Side-chain changes in a minibinder against a Fulvivirga DUF3820 protein

The target was a DUF3820 family protein from Fulvivirga, and the sequence used may represent a single domain of it.

Target sequence: MDGIDMNKARQEMAELLEYRMPFGKYKGTKLMKLPVDYLVWFKQNGFPAGKLGRYLQIVLEFKG

The starting design, a minibinder of 90 residues: SIDLPADVESLSVSVRMDGGRKQVEVRVEVDGKKYRFVAKKGFGVLITRPDGKTYFFSEDDESEVDLSPLSPEEKELAKKVLKAIQKLLQ

Co-folded model of the target and the binder:
Amino acid sequence: MDGIDMNKARQEMAELLEYRMPFGKYKGTKLMKLPVDYLVWFKQNGFPAGKLGRYLQIVLEFKG
Amino acid sequence: SIDLPADVESLSVSVRMDGGRKQVEVRVEVDGKKYRFVAKKGFGVLITRPDGKTYFFSEDDESEVDLSPLSPEEKELAKKVLKAIQKLLQ
Repeated sequence: MDGIDMNKARQEMAELLEYRMPFGKYKGTKLMKLPVDYLVWFKQNGFPAGKLGRYLQIVLEFKG
Repeated sequence: SIDLPADVESLSVSVRMDGGRKQVEVRVEVDGKKYRFVAKKGFGVLITRPDGKTYFFSEDDESEVDLSPLSPEEKELAKKVLKAIQKLLQ
């Protein structure tokens, strides 16, 4: 396994699964529950910098 | 320092329907720096800075909006553009 910290990867996946949208229409909704059209909007116009954007991109890959 | 809209070097505003929701795009150039704002009714606002990094904000004044990644001048620009976007989305 090239350069992967398995403990850190496990922590981030666990955090991602419980991560909730911080504001907007879907505030409080787990990212995994977000509609695909909402996630596609971020892809079309840019995922936000930081943790939120990384997690949104991963979630879209799972759902789409 | 930057005052809107008198100090902008270029401004492009488009409004369209996207998936049954109104979407507004504002491209503004100030001091040789290009900014892009994209807002979709009910989704929020995305701001792309000249370095290509994008930041997500609420379209709603009552939501907490963390503008800390922006410089003081960029915050003032963003606040004025966001007010205009809110009117266009109504």

The site on the target consisted of a helical surface (D37, Y38, W41, F42 and N45) and the loops on either side of it in the sequence. One loop supplied M21, F23, G24, K25 and K27, and the other supplied G46, F47, P48 and A49. Every structure and outcome described here was computed, so the rankings reflect predictions about the interface and involve no measurement of affinity.

The starting binder faced this site with its β-strands. From strand 2, Q23 hydrogen bonded to target W41, while R21 lay near the similarly charged target K25. From strand 3, R36 and V38 met target N45, and K40 rested against target W41. Strand 4 placed F43 and L46 on the helical surface. Strand 5 brought T54 and Y55 alongside target A49 and set F56 among target M21, F23, W41, F42 and P48.

A script chose the changes. Each mutant was made from, and compared with, the best design so far, called the incumbent. All changes were in the binder.

1. R36T left the predicted affinity about the same. The arginine on strand 3 had formed a hydrogen bond with target N45, whereas the much shorter threonine made no lasting contact with the target. The bond therefore appeared to be worth little, as is common when polar groups can bond to water instead. The starting design remained the incumbent.

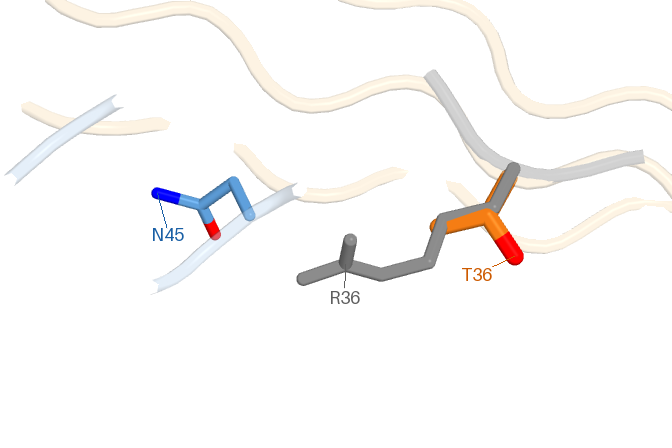
R36T is shown beside target N45, with the old side chain in gray, the new one in orange and the target in blue. These views use one predicted model apiece and draw its polar contacts as dashes; the text follows the consensus of the predictions, so the two can differ.

2. L46N ranked far worse and was discarded. The leucine on strand 4 had nestled against target W41, F42 and N45, and with asparagine in its place the binder could not be positioned reliably. The two side chains are similar in size, which suggested that polarity was the problem. An amide pressed against aromatic rings gives up its water and finds few hydrogen bond partners in return.

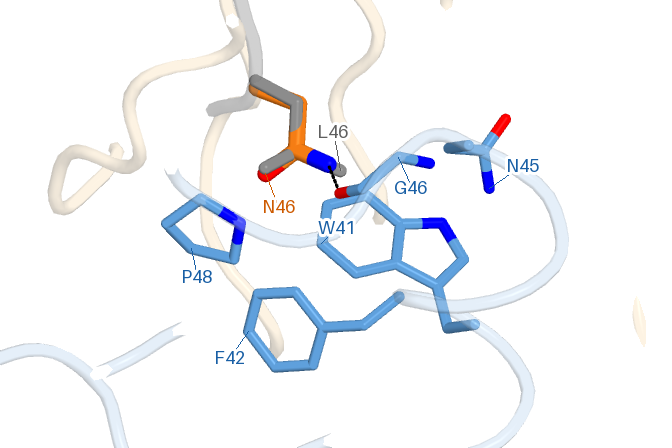
L46N is shown with target W41, F42, N45, G46 and P48.

3. With Q23N/L46F, predicted affinity fell steeply, and neither change was kept. Binder Q23 had hydrogen bonded to target W41, which L46 also touched, but the mutant gave no trustworthy complex in which to examine the new residues. Phenylalanine may have been too broad and rigid for the space that leucine filled, or asparagine too short to reach the tryptophan. The two effects could not be separated.

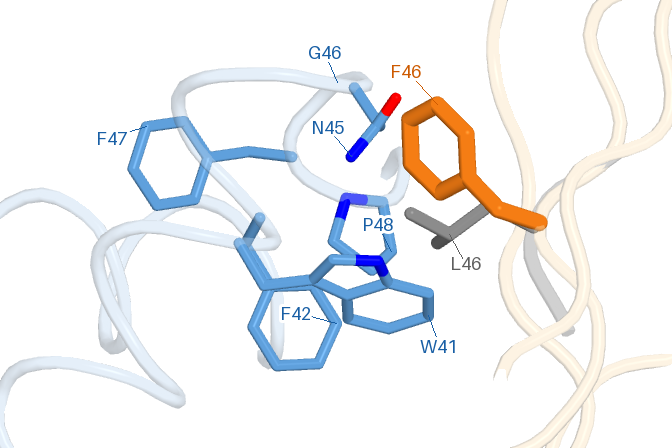
L46F is overlaid on the incumbent's pose, among target W41, F42, N45, F47 and P48.

4. A39V/F56Y ranked level with the incumbent, which stayed in place. On strand 5, tyrosine preserved the contacts of phenylalanine with target M21, F23, W41, F42 and P48, and added a hydrogen bond to target Y38. On strand 3, position 39 lost its faint contact with target W41, while neighbouring binder V38 came to rest against that ring. The new hydrogen bond may only have repaid the cost of taking a hydroxyl group out of water.

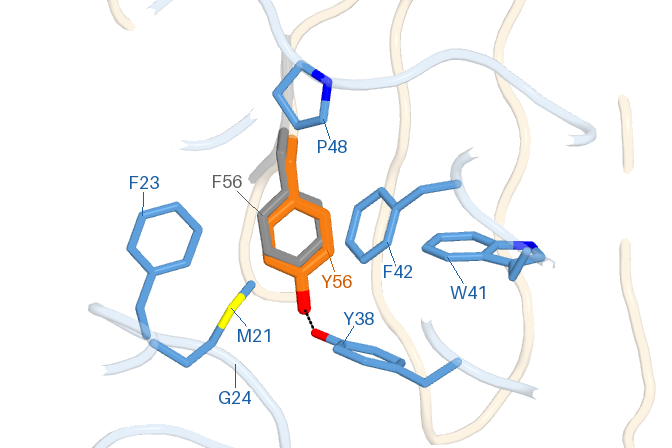
F56Y is shown amid target M21, F23, Y38, W41, F42 and P48.

5. V38T/S58H underperformed in silico and was set aside. Threonine on strand 3 lay against target N45, as the similarly shaped valine had. In the loop after strand 5, serine had touched target F23, whereas histidine met target G24. Either the added polarity at position 38 or the shift away from the target's aromatic ring could have been responsible.

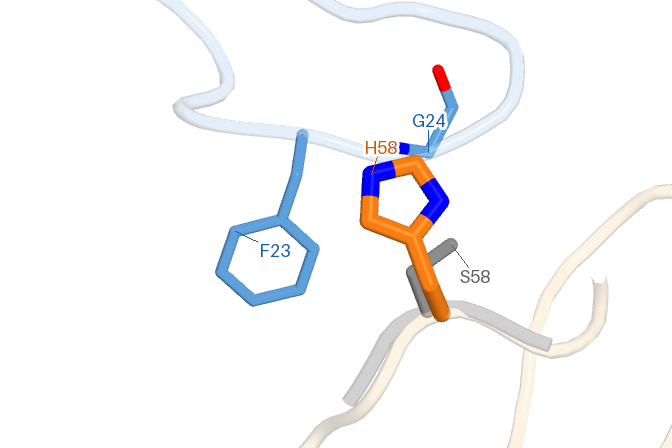
S58H is shown next to target F23 and G24.

6. L46A/T48I caused a large decrease in predicted affinity, so the starting design was retained. Both positions lay on strand 4, where L46 had engaged target W41, F42 and N45 and T48 had only grazed target N45. No dependable binding arrangement emerged for the mutant. Cutting leucine back to a methyl group removed much of its nonpolar surface and seemed the likelier cause, although T48I could have contributed.

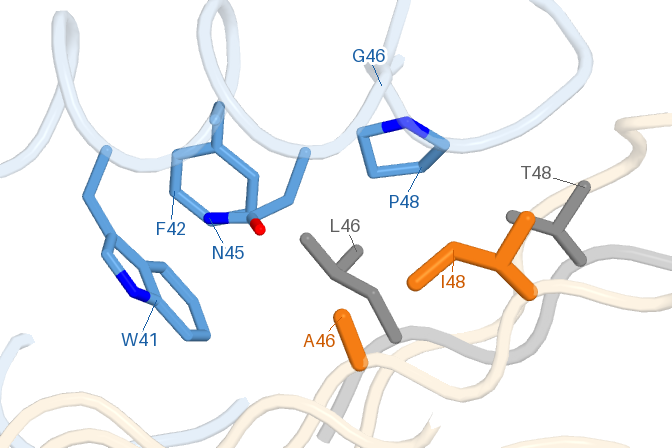
L46A/T48I is shown facing target W41, F42, N45, G46 and P48.

7. V45F made no appreciable difference to the ranking and was not adopted. Both valine and phenylalanine at this strand 4 position merely brushed target W41. Consecutive side chains in a β-strand point to opposite faces of the sheet, so with binder L46 directed at the target, the added ring probably pointed largely away from it.

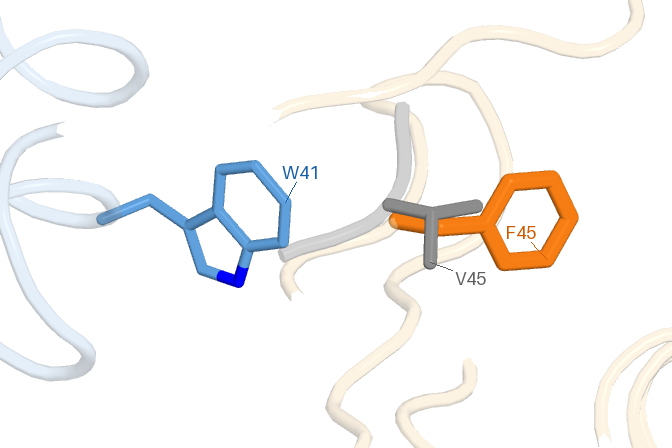
V45F is shown with target W41.

8. F43W/L67E ranked better and became the incumbent. On strand 4, tryptophan kept the contacts of phenylalanine with target D37, Y38 and W41, including the hydrogen bond from its backbone to Y38. It also lay against target K25 and formed a main-chain hydrogen bond with it. Position 67, on helix 1, had no persistent contact before or after. Elsewhere, binder F56 reached target G24 and binder E64 reached target F23. Closer engagement of that target loop offered a plausible explanation, but the gain could not be assigned to either change alone.

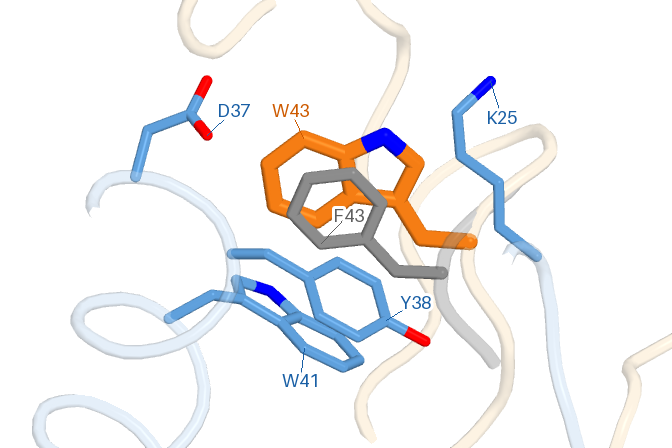
F43W is shown with target K25, D37, Y38 and W41.

9. Predicted affinity fell with Q23M/E64V, and the pair was dropped. Methionine on strand 2 lost the hydrogen bond that glutamine had made to target W41, and only skimmed that residue and target N45. Valine on helix 1 still touched target F23, as glutamate had. Nearby, the main-chain bond to target K25 passed from binder W43 to G42, binder F56 and S58 lost their interactions with target G24, and S58 settled against target F23. The missing bond to the tryptophan and the rearrangement along the loop were both possible causes.

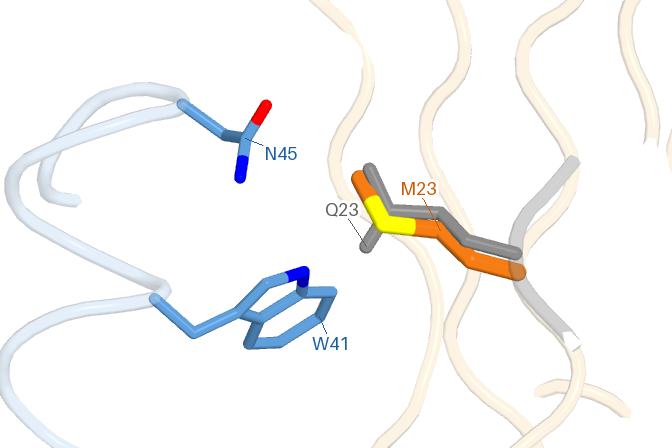
Q23M is shown near target W41 and N45.

10. K53V performed much like the incumbent in silico and was not carried forward. Lysine and valine at this strand 5 position each made only glancing contact with target A49. Exchanging a long, charged side chain for a short, nonpolar one apparently mattered little at this edge of the interface.

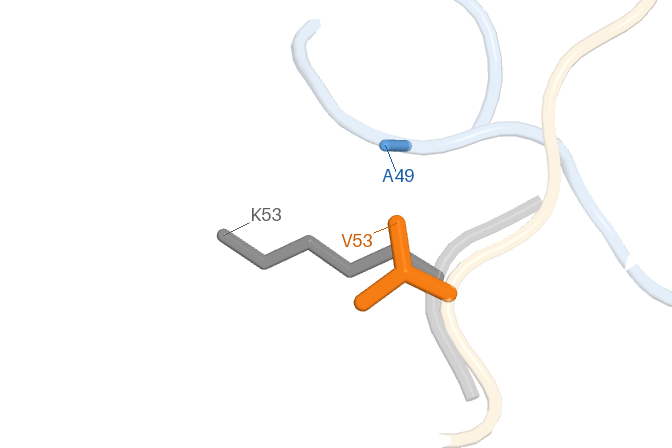
K53V is shown beside target A49.

11. L46W underperformed by a wide margin in silico and was rejected. Leucine had again been seated against target W41, F42 and N45, while the tryptophan mutant could not be placed on the target with any certainty. Because this change stood alone, it showed that a hydrophobic side chain was not sufficient here. The large, flat indole probably could not fit where the compact leucine did.

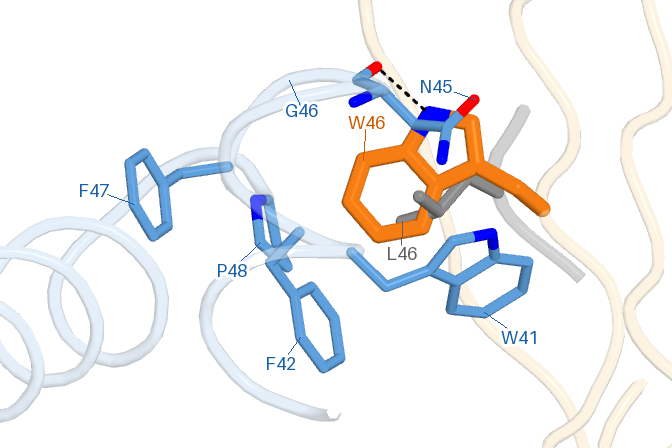
L46W is shown among target W41, F42, N45, F47 and P48.

12. V38Q/L46V ranked far worse, leaving the incumbent unchanged. Binder V38 and L46, on adjacent strands, had both lain against target W41 and N45, with L46 also reaching target F42. The mutant's placement was too uncertain to reveal new contacts. Valine is shorter than leucine and branches closer to the backbone, so it may have fallen short of the aromatic rings. That reading agreed with the other results at position 46, though the longer, polar residue at position 38 may have added to the loss.

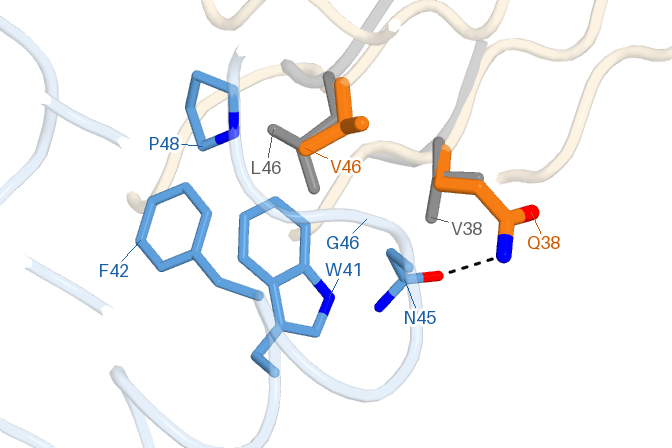
V38Q/L46V is shown with target W41, F42, N45, G46 and P48.

13. Predicted affinity held roughly steady with Q23H/Y55Q, and the incumbent was kept. Histidine maintained the hydrogen bond from position 23 to target W41, suggesting that another polar residue of suitable reach could stand in for glutamine. On strand 5, Q55 made only marginal contact with target A49, against which tyrosine had rested. Binder E64 gained a salt bridge to target K27, while binder W43 no longer leaned on target K25. These gains and losses may have been small, or may have cancelled.

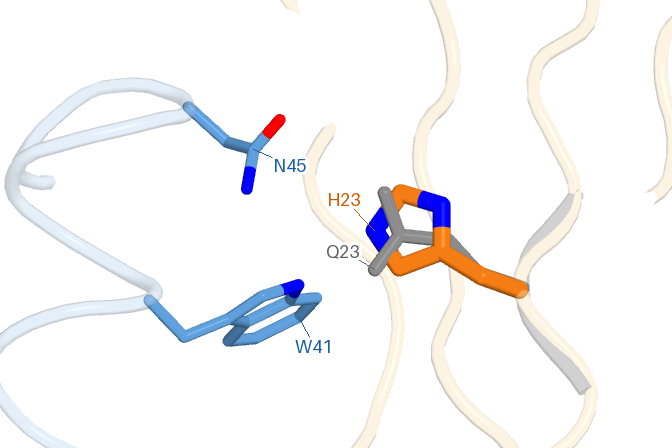
Q23H is shown with target W41 and N45.

14. S68L outperformed the incumbent in silico and was carried forward along with F43W/L67E. The serine, in a loop just after helix 1, had made no sustained contact, whereas leucine lay against target F23. Binder E67 now touched the same ring. Binder E64 also formed a salt bridge with target K27, and binder S58 lost its hydrogen bond to the backbone of target G24. Since the salt bridge had appeared in mutant 13 without a net benefit, covering the phenylalanine with nonpolar surface was the more persuasive explanation.

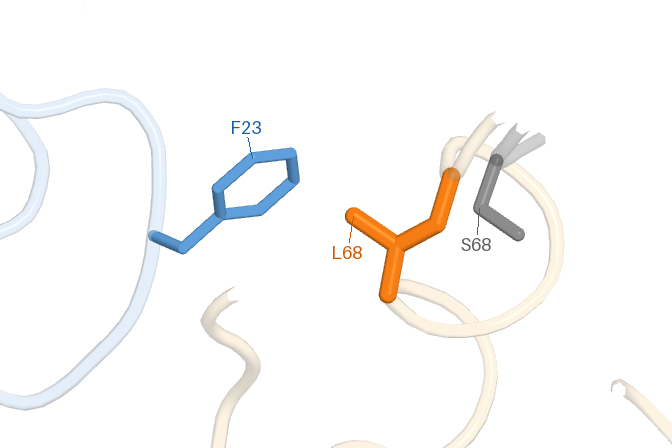
S68L is shown next to target F23.

15. With S10A/W43F, predicted affinity rose, and this mutant became the incumbent. Position 10, on strand 1, had no regular contact with the target as either serine or alanine. The restored F43 still lay against target D37, Y38 and W41. It gave up the interactions of tryptophan with target K25 and made a backbone hydrogen bond to target Y38 that the previous incumbent lacked. Also lost were a hydrogen bond from binder R36 to target N45, the contact of binder T54 with target G46, and the salt bridge to target K27. These contacts did not readily explain the gain, and neither change was tested alone. The result did show that tryptophan was dispensable in this background.

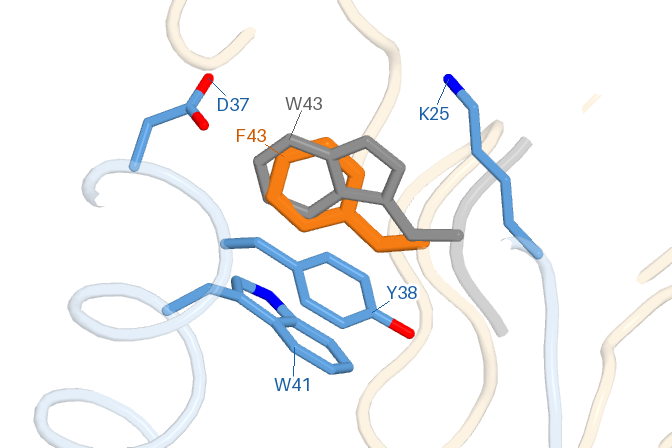
W43F is shown with target K25, D37, Y38 and W41.

16. R36L/V38T ranked about the same and did not displace the incumbent. On strand 3, leucine lost the hydrogen bond that arginine had made to the backbone of target N45, while threonine kept the contact of valine with that residue. Binder Q23 gained a hydrogen bond to target N45, perhaps in compensation. As in mutant 1, the arginine seemed replaceable. The tolerance of V38T also pointed toward S58H as the cause of the decline in mutant 5, although the backgrounds differed.

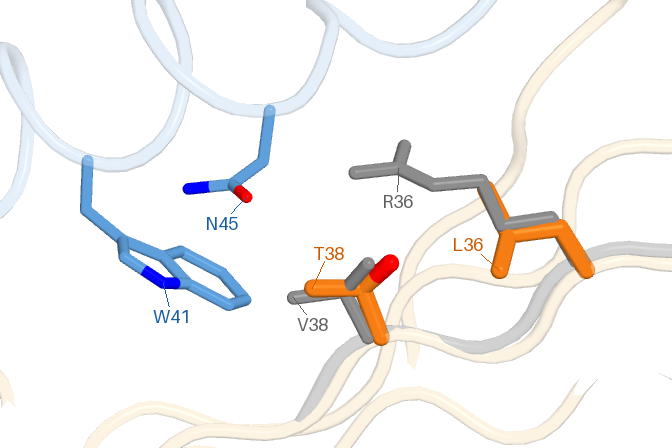
R36L/V38T is shown beside target W41 and N45.

17. Y55H/F57L decreased the predicted affinity and was not retained. Both changes lay on strand 5. Histidine scarcely reached target A49, where tyrosine had made firm contact, and position 57 stayed at the fringe of target F23. Binder K53 lost its contact with target A49, and binder E64 lost a hydrogen bond to the backbone of target G24. New interactions of binder R36, F56 and S58 with target N45, P48 and G24, respectively, did not make up the difference. A similar loosening at position 55 had been tolerated in mutant 13, so the contacts left the cause unresolved.

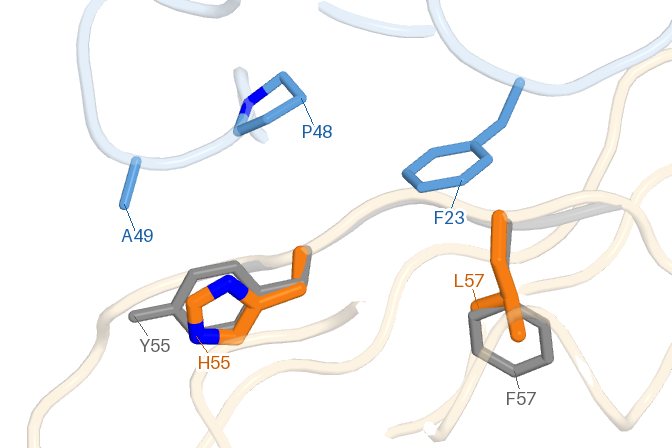
Y55H/F57L is shown with target F23, P48 and A49.

The best design overall was mutant 15. Position 43 had returned to phenylalanine, so its net difference from the start was S10A/L67E/S68L. It ranked far better than the starting design, and its interface was predicted with confidence.

Final sequence: SIDLPADVEALSVSVRMDGGRKQVEVRVEVDGKKYRFVAKKGFGVLITRPDGKTYFFSEDDESEVDELPLSPEEKELAKKVLKAIQKLLQ

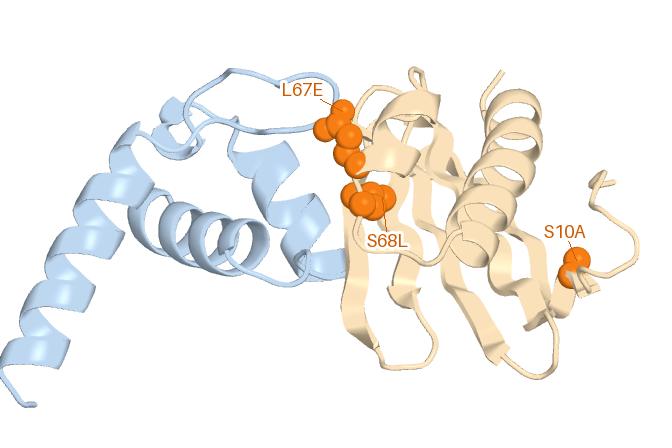
The whole final complex is shown with the target in pale blue, the binder in pale orange and the side chains that differ from the start as orange spheres.

Taken together, the predictions favored a binder that covered the target's aromatic residues with nonpolar side chains of matching shape. The clearest preference was for leucine at binder position 46, against target W41, F42 and N45. Aromatic residues accompanied it at position 43, against target D37, Y38 and W41, and at position 56, against target M21, F23, W41 and F42. Phenylalanine sufficed at both, and only aromatic alternatives were tried. Leucine at position 68 extended the cover over target F23 and gave the only gain traceable to a single change.

Around this core, the predictions were consistent with keeping a hydrogen bond partner for target W41 at binder position 23, either glutamine or histidine, while positions 36, 45 and 53 tolerated quite different side chains. They argued against the pairs V38T/S58H, Q23M/E64V and Y55H/F57L, each of which rearranged contacts around target F23 and G24. Above all, they argued against replacing binder L46: every mutant with a polar, smaller or bulkier residue there, alone or with a second change, ranked far worse.